# Editing a minibinder against a rhodanese-related sulfurtransferase

The target was a rhodanese-related sulfurtransferase from Candidatus Babela massiliensis.

Target sequence: MSLSKCMWRANHSEINKSDKEQFYKKLYLINVNDQNLFNDARIKGSINLAFNEIENKVKNLNKDFKTIVYCTDYACTESDRVAKVLKNLGFKNVLIYRGGIQEWYQLSLKDPKDYPFEGPATTKFLKRPIEKMDSDLNSNEIQIINAQDLSKLLKISANK

Starting binder: SLNSLGLTPQQLADIELAEKYEKQYLQSNAVWDKMDERKDELEAKYKKSGDPKDKKALEQQAAAMDARPEDYAKIRKKHVQARKKVEAQ

A model of the two together, with the target as the first chain:
Amino acid sequence: MSLSKCMWRANHSEINKSDKEQFYKKLYLINVNDQNLFNDARIKGSINLAFNEIENKVKNLNKDFKTIVYCTDYACTESDRVAKVLKNLGFKNVLIYRGGIQEWYQLSLKDPKDYPFEGPATTKFLKRPIEKMDSDLNSNEIQIINAQDLSKLLKISANK
Amino acid sequence: SLNSLGLTPQQLADIELAEKYEKQYLQSNAVWDKMDERKDELEAKYKKSGDPKDKKALEQQAAAMDARPEDYAKIRKKHVQARKKVEAQ
């Protein structure tokens, strides 16, 4: 079984009215990993969304908000798939953080203030070597954001 | 079997190659994970003992791990490329 077949576990809870006071101002941070991995390792303030249910769960979201999508690591294509669905649904500012939770975790060990991380981080892949890879996406399809720029964006967007 | 699914010979070859590289990738992960566990053990041992021999063992383990990212990258790239070829079917 390849990790590319990571099964999304549907998050059955819908974003309700109280969730509209986002952890980040005018920004959605979407983790597309399965629920077990999301619970183990996530960027602080992330929303976990299953690919198969994303259309239903995002109906009430503001499509003008900048929306960042990430998954496990540079080899993961699930964030690309979700980002394309979001663009097709009319989200105007979708970006992919390709380094995923593996890169973010390792950065958080050096700079926890700059790279806020949540979860017990028990999954061994988090500690494995990071292998940067080219995206399958053409640069004109969906924008890419790196870890340093995402860190800055999250800091200026945080509601604390 | 996969032959019973009506796949072409090329599709079957692509799947077999992806499975080969996935096995190599999983083996490489297992080696790395074991080396990392050993490194953690050596760090704990040196922290407790303060012994120069334990420090040297830790440094040797860390150096061996530093050398593996290039091999890992080659295996990972082959795995990813082969998997994408199968997924494009």

All structures and effects on binding were predicted by computer rather than measured.

## Trial 1

Valine in place of the binder's Ile15, isoleucine in place of Val31 and leucine in place of Lys55 left predicted affinity about the same. None of these helical positions steadily touched the target, before or after. The starting binder remained the working design.

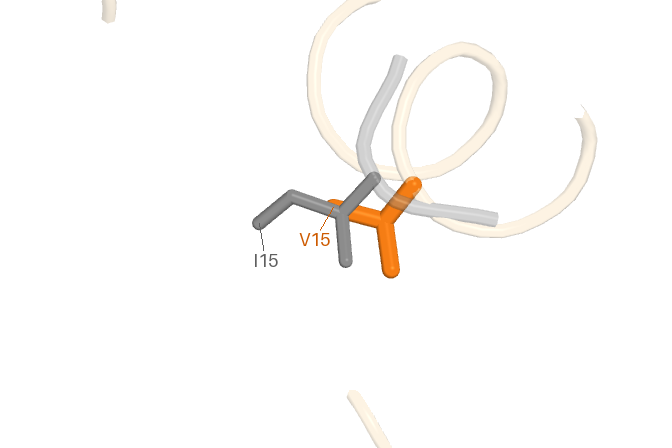
Valine in place of Ile15, with no target residue near enough to draw; close-ups show old side chains gray, new ones orange and target residues blue. These views use one predicted model apiece and draw its polar contacts as dashes; a bond that most other predictions lack is treated as absent in the text.

## Trial 2

Glutamine in place of Asp36, on the first helix, was computed to be neutral and was not kept. A salt bridge to target Lys127 gave way to packing against that lysine, suggesting that this charge was dispensable.

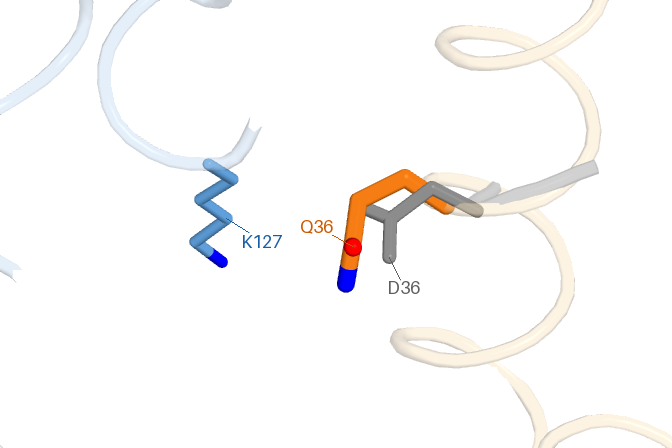
Glutamine in place of Asp36, beside target Lys127.

## Trial 3

With valine in place of Asn29, predicted affinity decreased, and the edit was dropped. Both side chains lay against target Arg128, so the contacts did not explain the loss.

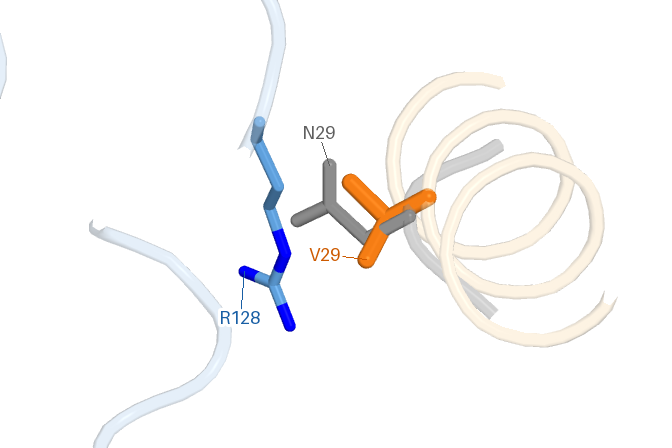
Valine in place of Asn29, beside target Arg128.

## Trial 4

Asparagine in place of Asp33 was computed to be strongly unfavorable. The aspartate, on the first helix, had rested against target Lys124 and formed a salt bridge with target Arg128. The variant had no reliable docked position and was discarded. Since asparagine is similar in size but neutral, the charge probably mattered.

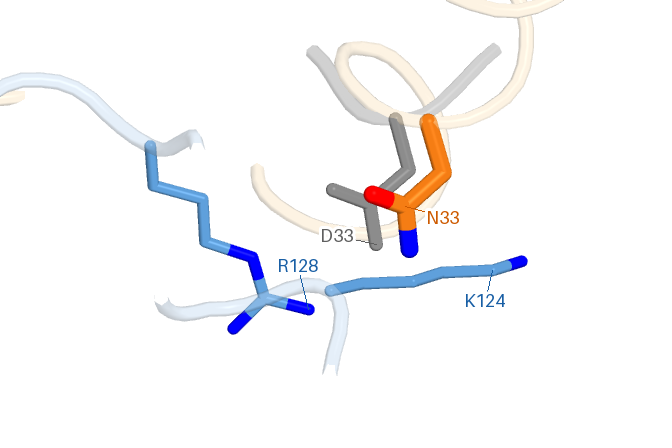
Asparagine in place of Asp33, overlaid on the earlier pose with target Lys124 and Arg128.

## Trial 5

Lysine in place of Glu22, tryptophan in place of Asn29, tyrosine in place of Asp36 and asparagine in place of Lys84 sharply decreased predicted affinity. Position 22 had made no steady contact, while the others had met target Arg128, Lys127 and Asp136, respectively, the last two through salt bridges. The binder's placement became uncertain, no single edit could be blamed, and all were dropped.

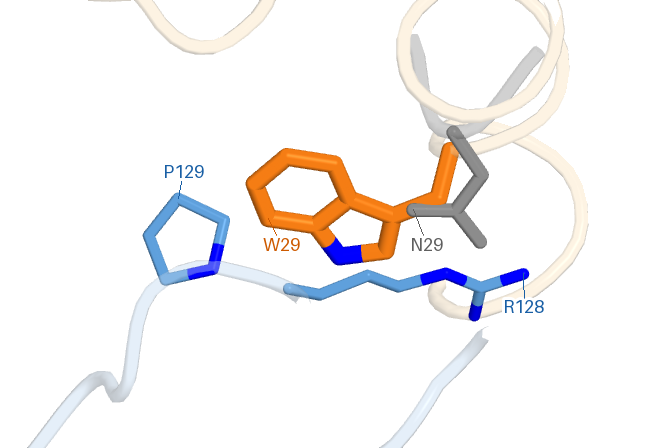
Tryptophan in place of Asn29, with target Arg128 and Pro129.

## Trial 6

Glutamate in place of Asp33 greatly decreased predicted affinity and was rejected. No dependable arrangement emerged despite the retained charge, suggesting that the site by target Lys124 and Arg128 also favored aspartate's shorter reach.

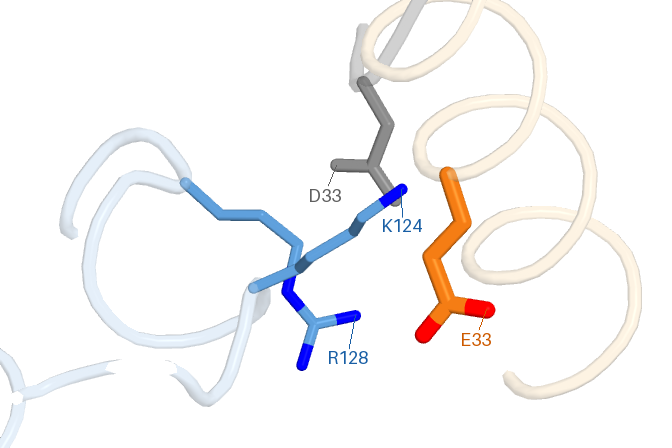
Glutamate in place of Asp33, with target Lys124 and Arg128.

## Trial 7

Glutamine in place of Asp36, proline in place of Glu70 and glycine in place of Ala73 together increased predicted affinity. Gln36 again traded the salt bridge with target Lys127 for packing. On the second helix, position 70 still made no steady contact, and Gly73 only grazed target Glu131, where alanine had packed. Glutamine alone had been neutral, which implicated the other edits or the combination, though the contacts offered no explanation. All three entered the working design.

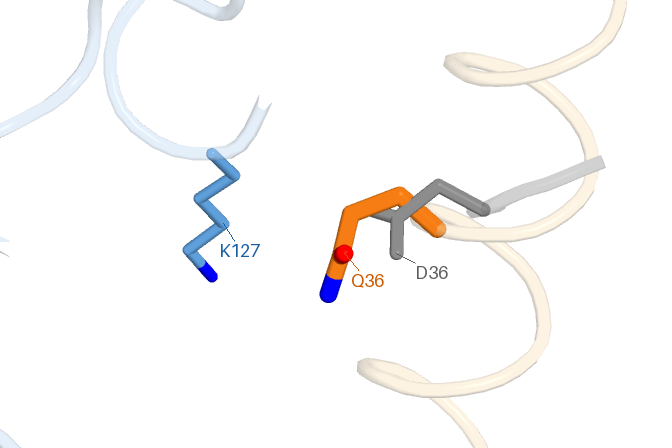
Glutamine in place of Asp36, next to target Lys127.

## Trial 8

Glutamate in place of Asp33, now in the updated working design, was again computed to be highly unfavorable. Where aspartate had paired with target Arg128, the longer acid left the docking unresolved. Asp33 stayed.

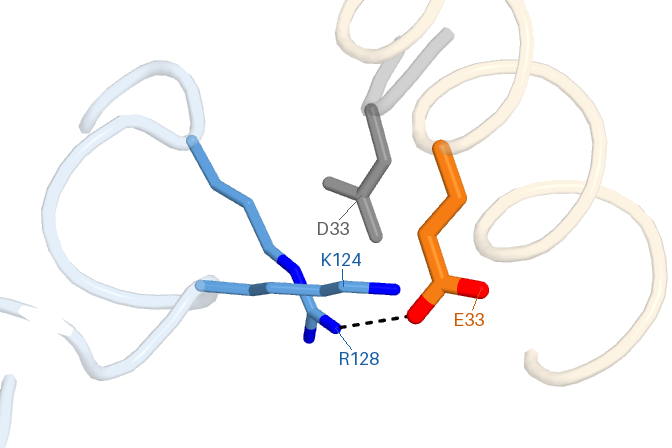
Glutamate in place of Asp33, near target Lys124 and Arg128.

## Trial 9

With tyrosine in place of Trp32, asparagine in place of Asp33 and tyrosine in place of Arg76, predicted affinity decreased steeply. Trp32 had hydrogen-bonded to the backbone of target Lys127 and lain against target Arg128 and Pro129. Arg76 had formed a salt bridge with target Asp73 and touched target Glu131 and Met133. The variant could not be placed reliably and was dropped; judging from trial 4, Asn33 alone might have been enough.

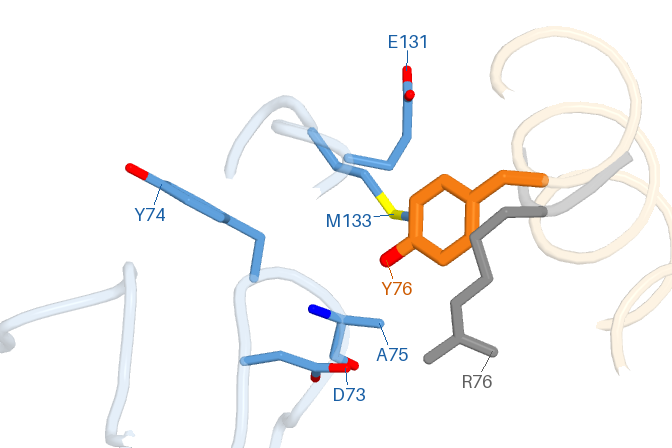
Tyrosine in place of Arg76, overlaid on the earlier pose near target Asp73, Glu131 and Met133.

## Trial 10

Serine in place of both Asn29 and Asp33, aspartate in place of Gln36 and tyrosine in place of Arg76 were computed to be very unfavorable together. They removed the charged partners of target Arg128 and Asp73, and restoring an acid near target Lys127 apparently could not compensate. The new contacts were uncertain, and nothing was kept.

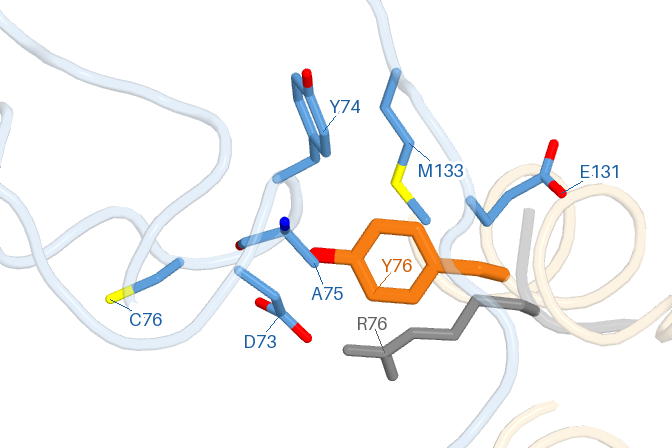
Tyrosine in place of Arg76, superimposed on the earlier pose with target Asp73, Ala75, Glu131 and Met133.

## Trial 11

Glutamate in place of both Asn29 and Lys77, methionine in place of Trp32 and lysine in place of Asp33 brought a large decrease in predicted affinity. In the working design, Lys77 formed a salt bridge with target Glu131, as Asp33 did with target Arg128. Reversing both charges plausibly introduced repulsion, but no trustworthy structure emerged to show it. The set was discarded.

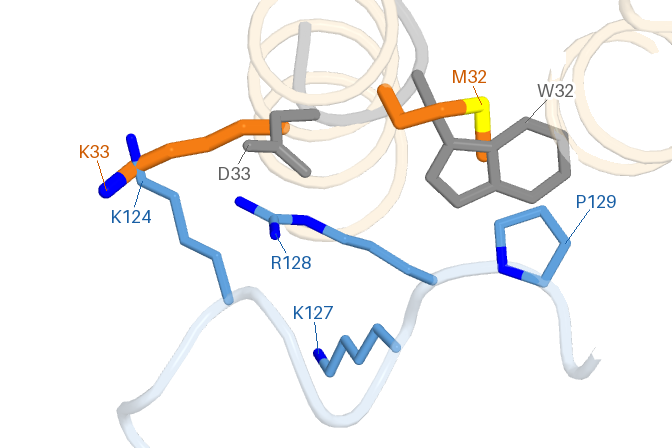
Methionine in place of Trp32 and lysine in place of Asp33, overlaid on the earlier pose with target Lys124, Lys127, Arg128 and Pro129.

## Trial 12

With aspartate in place of Glu37, leucine in place of Lys39, lysine in place of Arg76 and arginine in place of Lys77, predicted affinity increased. Asp37 preserved the salt bridge to target Lys124, and position 39 remained without steady contact. Lys76 still paired with target Asp73 and touched target Met133, but no longer packed against target Glu131.

Arg77 kept the salt bridge to that glutamate and added a hydrogen bond to the backbone of target Lys132, while binder Val80 gained contact with target Ala75. Arginine's ability to engage several acceptors at once may have helped, although no edit was isolated. All four were carried forward.

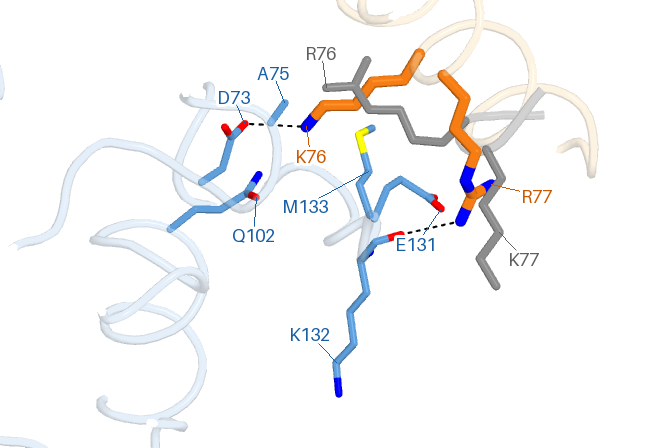
Lysine in place of Arg76 and arginine in place of Lys77, with target Asp73, Glu131, Lys132 and Met133.

## Trial 13

Glutamate in place of Asn29 was computed to be strongly unfavorable and was not adopted. It kept the packing against target Arg128 and even added a salt bridge, so the contacts left the loss unexplained. An extra charge pair did not guarantee a better prediction.

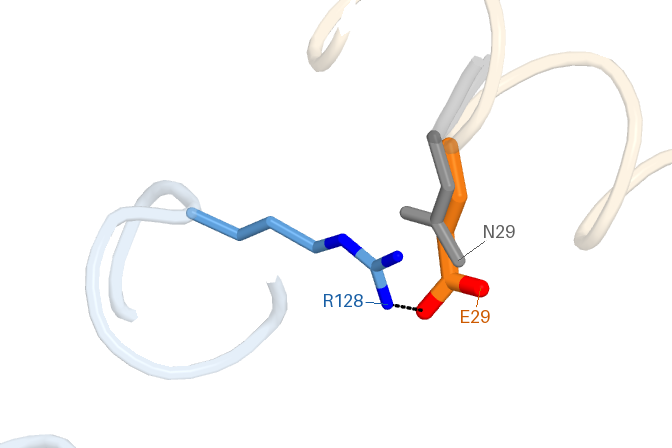
Glutamate in place of Asn29, beside target Arg128.

## Trial 14

Lysine in place of both Glu22 and Tyr72, with methionine in place of both Asn29 and Asp33, greatly decreased predicted affinity. The edits removed the acid facing target Arg128 and the ring resting on target Pro129, either of which might have mattered. The binder's position was left in doubt, and the working design stood.

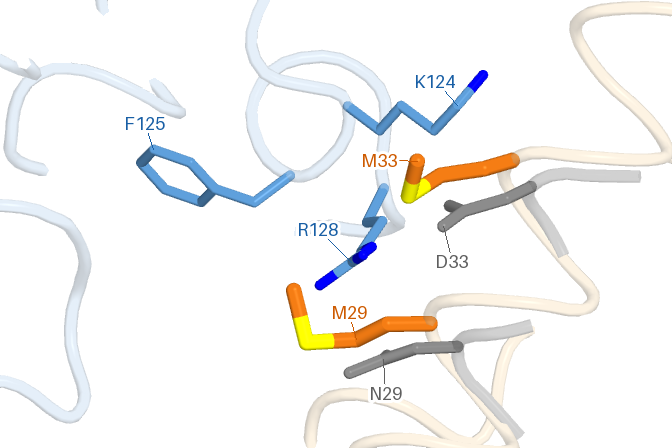
Methionine in place of Asn29 and Asp33, overlaid on the earlier pose with target Lys124, Phe125 and Arg128.

## Trial 15

Arginine in place of Pro69, on the second helix, was computed to be favorable and joined the working design. Proline had made no steady contact, and arginine only brushed target Pro129. So faint a contact explained little; removing a proline next to binder Pro70 may instead have eased the helix backbone.

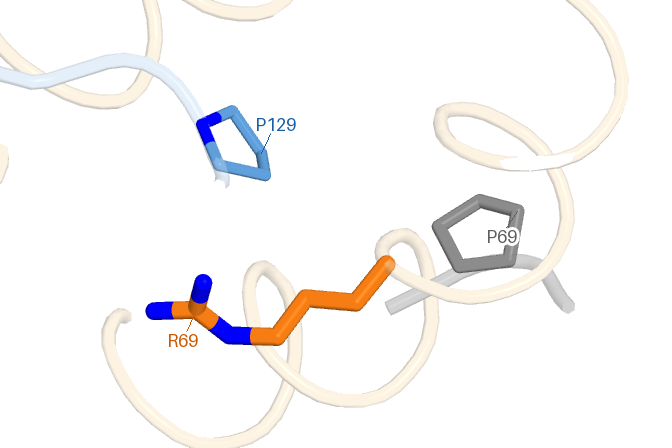
Arginine in place of Pro69 near target Pro129, with the old binder overlaid on the new pose.

## Trial 16

Glutamate in place of Asp33, tryptophan in place of Tyr72 and phenylalanine in place of Lys76 sharply decreased predicted affinity. Glu33 retained aspartate's contacts, Trp72 reached target Arg128 as well as Pro129, and binder Arg83 gained a hydrogen bond to the backbone of target Ala75. Phe76 lay against target Ala75, Glu131 and Met133 but lost the salt bridge to target Asp73. The added contacts apparently could not offset that loss or the previously costly Glu33, and the edits were dropped.

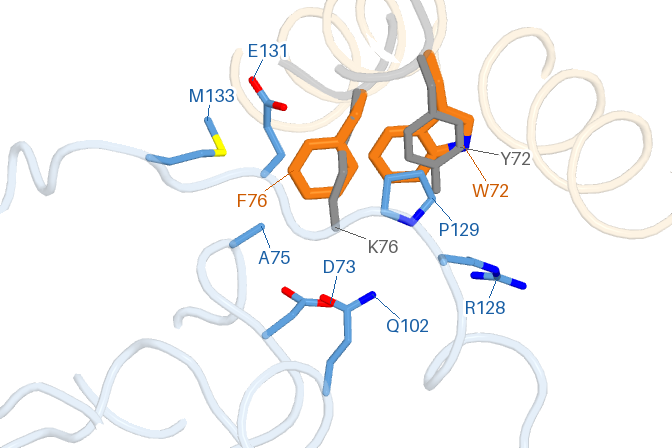
Phenylalanine in place of Lys76 and tryptophan in place of Tyr72, with target Asp73, Ala75, Arg128, Pro129, Glu131 and Met133.

## Trial 17

Arginine in place of Tyr72 was computed to be highly unfavorable and was rejected. It still touched target Pro129 but brought a positive charge close to target Arg128, and repulsion may have shifted the interface. Binder Trp32 lost its hydrogen bond to target Lys127, Arg77 its packing against target Glu131, and Lys84 its salt bridge to target Asp136. New contacts from binder Lys76, Arg83 and Lys84 to target Glu131, Ala75 and Leu137, respectively, did not appear to compensate.

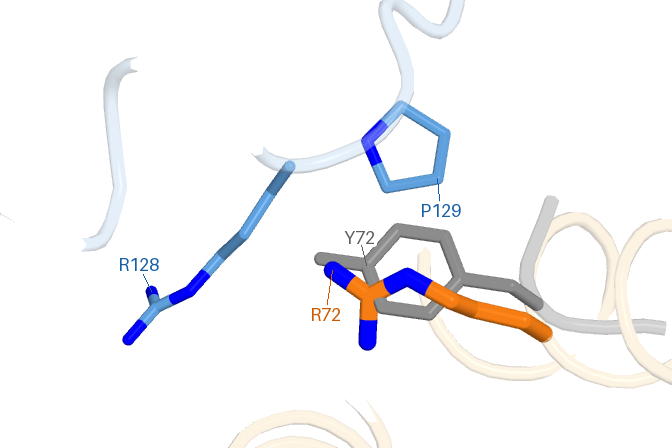
Arginine in place of Tyr72, with target Arg128 and Pro129.

## What the predictions favored

The best design combined the edits of trials 7, 12 and 15. Its interface was modelled with confidence, and its predicted affinity was far above the starting binder's.

Final binder: SLNSLGLTPQQLADIELAEKYEKQYLQSNAVWDKMQDRLDELEAKYKKSGDPKDKKALEQQAAAMDARRPDYGKIKRKHVQARKKVEAQ

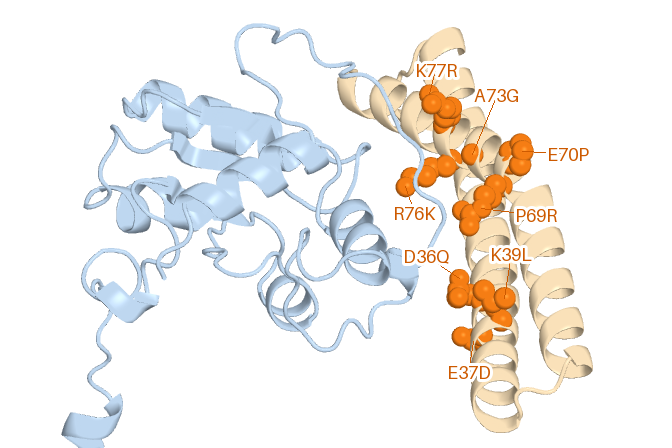
The final complex, with the target pale blue, the binder pale orange and side chains differing from the start as orange spheres.

On the binder's first helix, the predictions favored acids facing the target's basic Lys124, Lys127 and Arg128. Binder Asp33 was the clearest requirement, since even asparagine and glutamate were poor substitutes. Acids at 37 and 40 supplied further salt bridges, whereas position 36 tolerated glutamine. Asn29 was preferred over valine or glutamate. Trp32 provided packing and a hydrogen bond to the target backbone, though it was never edited alone.

On the second helix, the favored design set aromatic Tyr72 against target Pro129 and nonpolar Val80 against target Ala75 and Met133. Basic side chains at 76, 77 and 84 met target Asp73, Glu131 and Asp136, and arginine was preferred over proline at peripheral position 69. The predictions argued against replacing Asp33, placing a positive charge at 72 beside target Arg128, or assuming that more contacts meant a better design.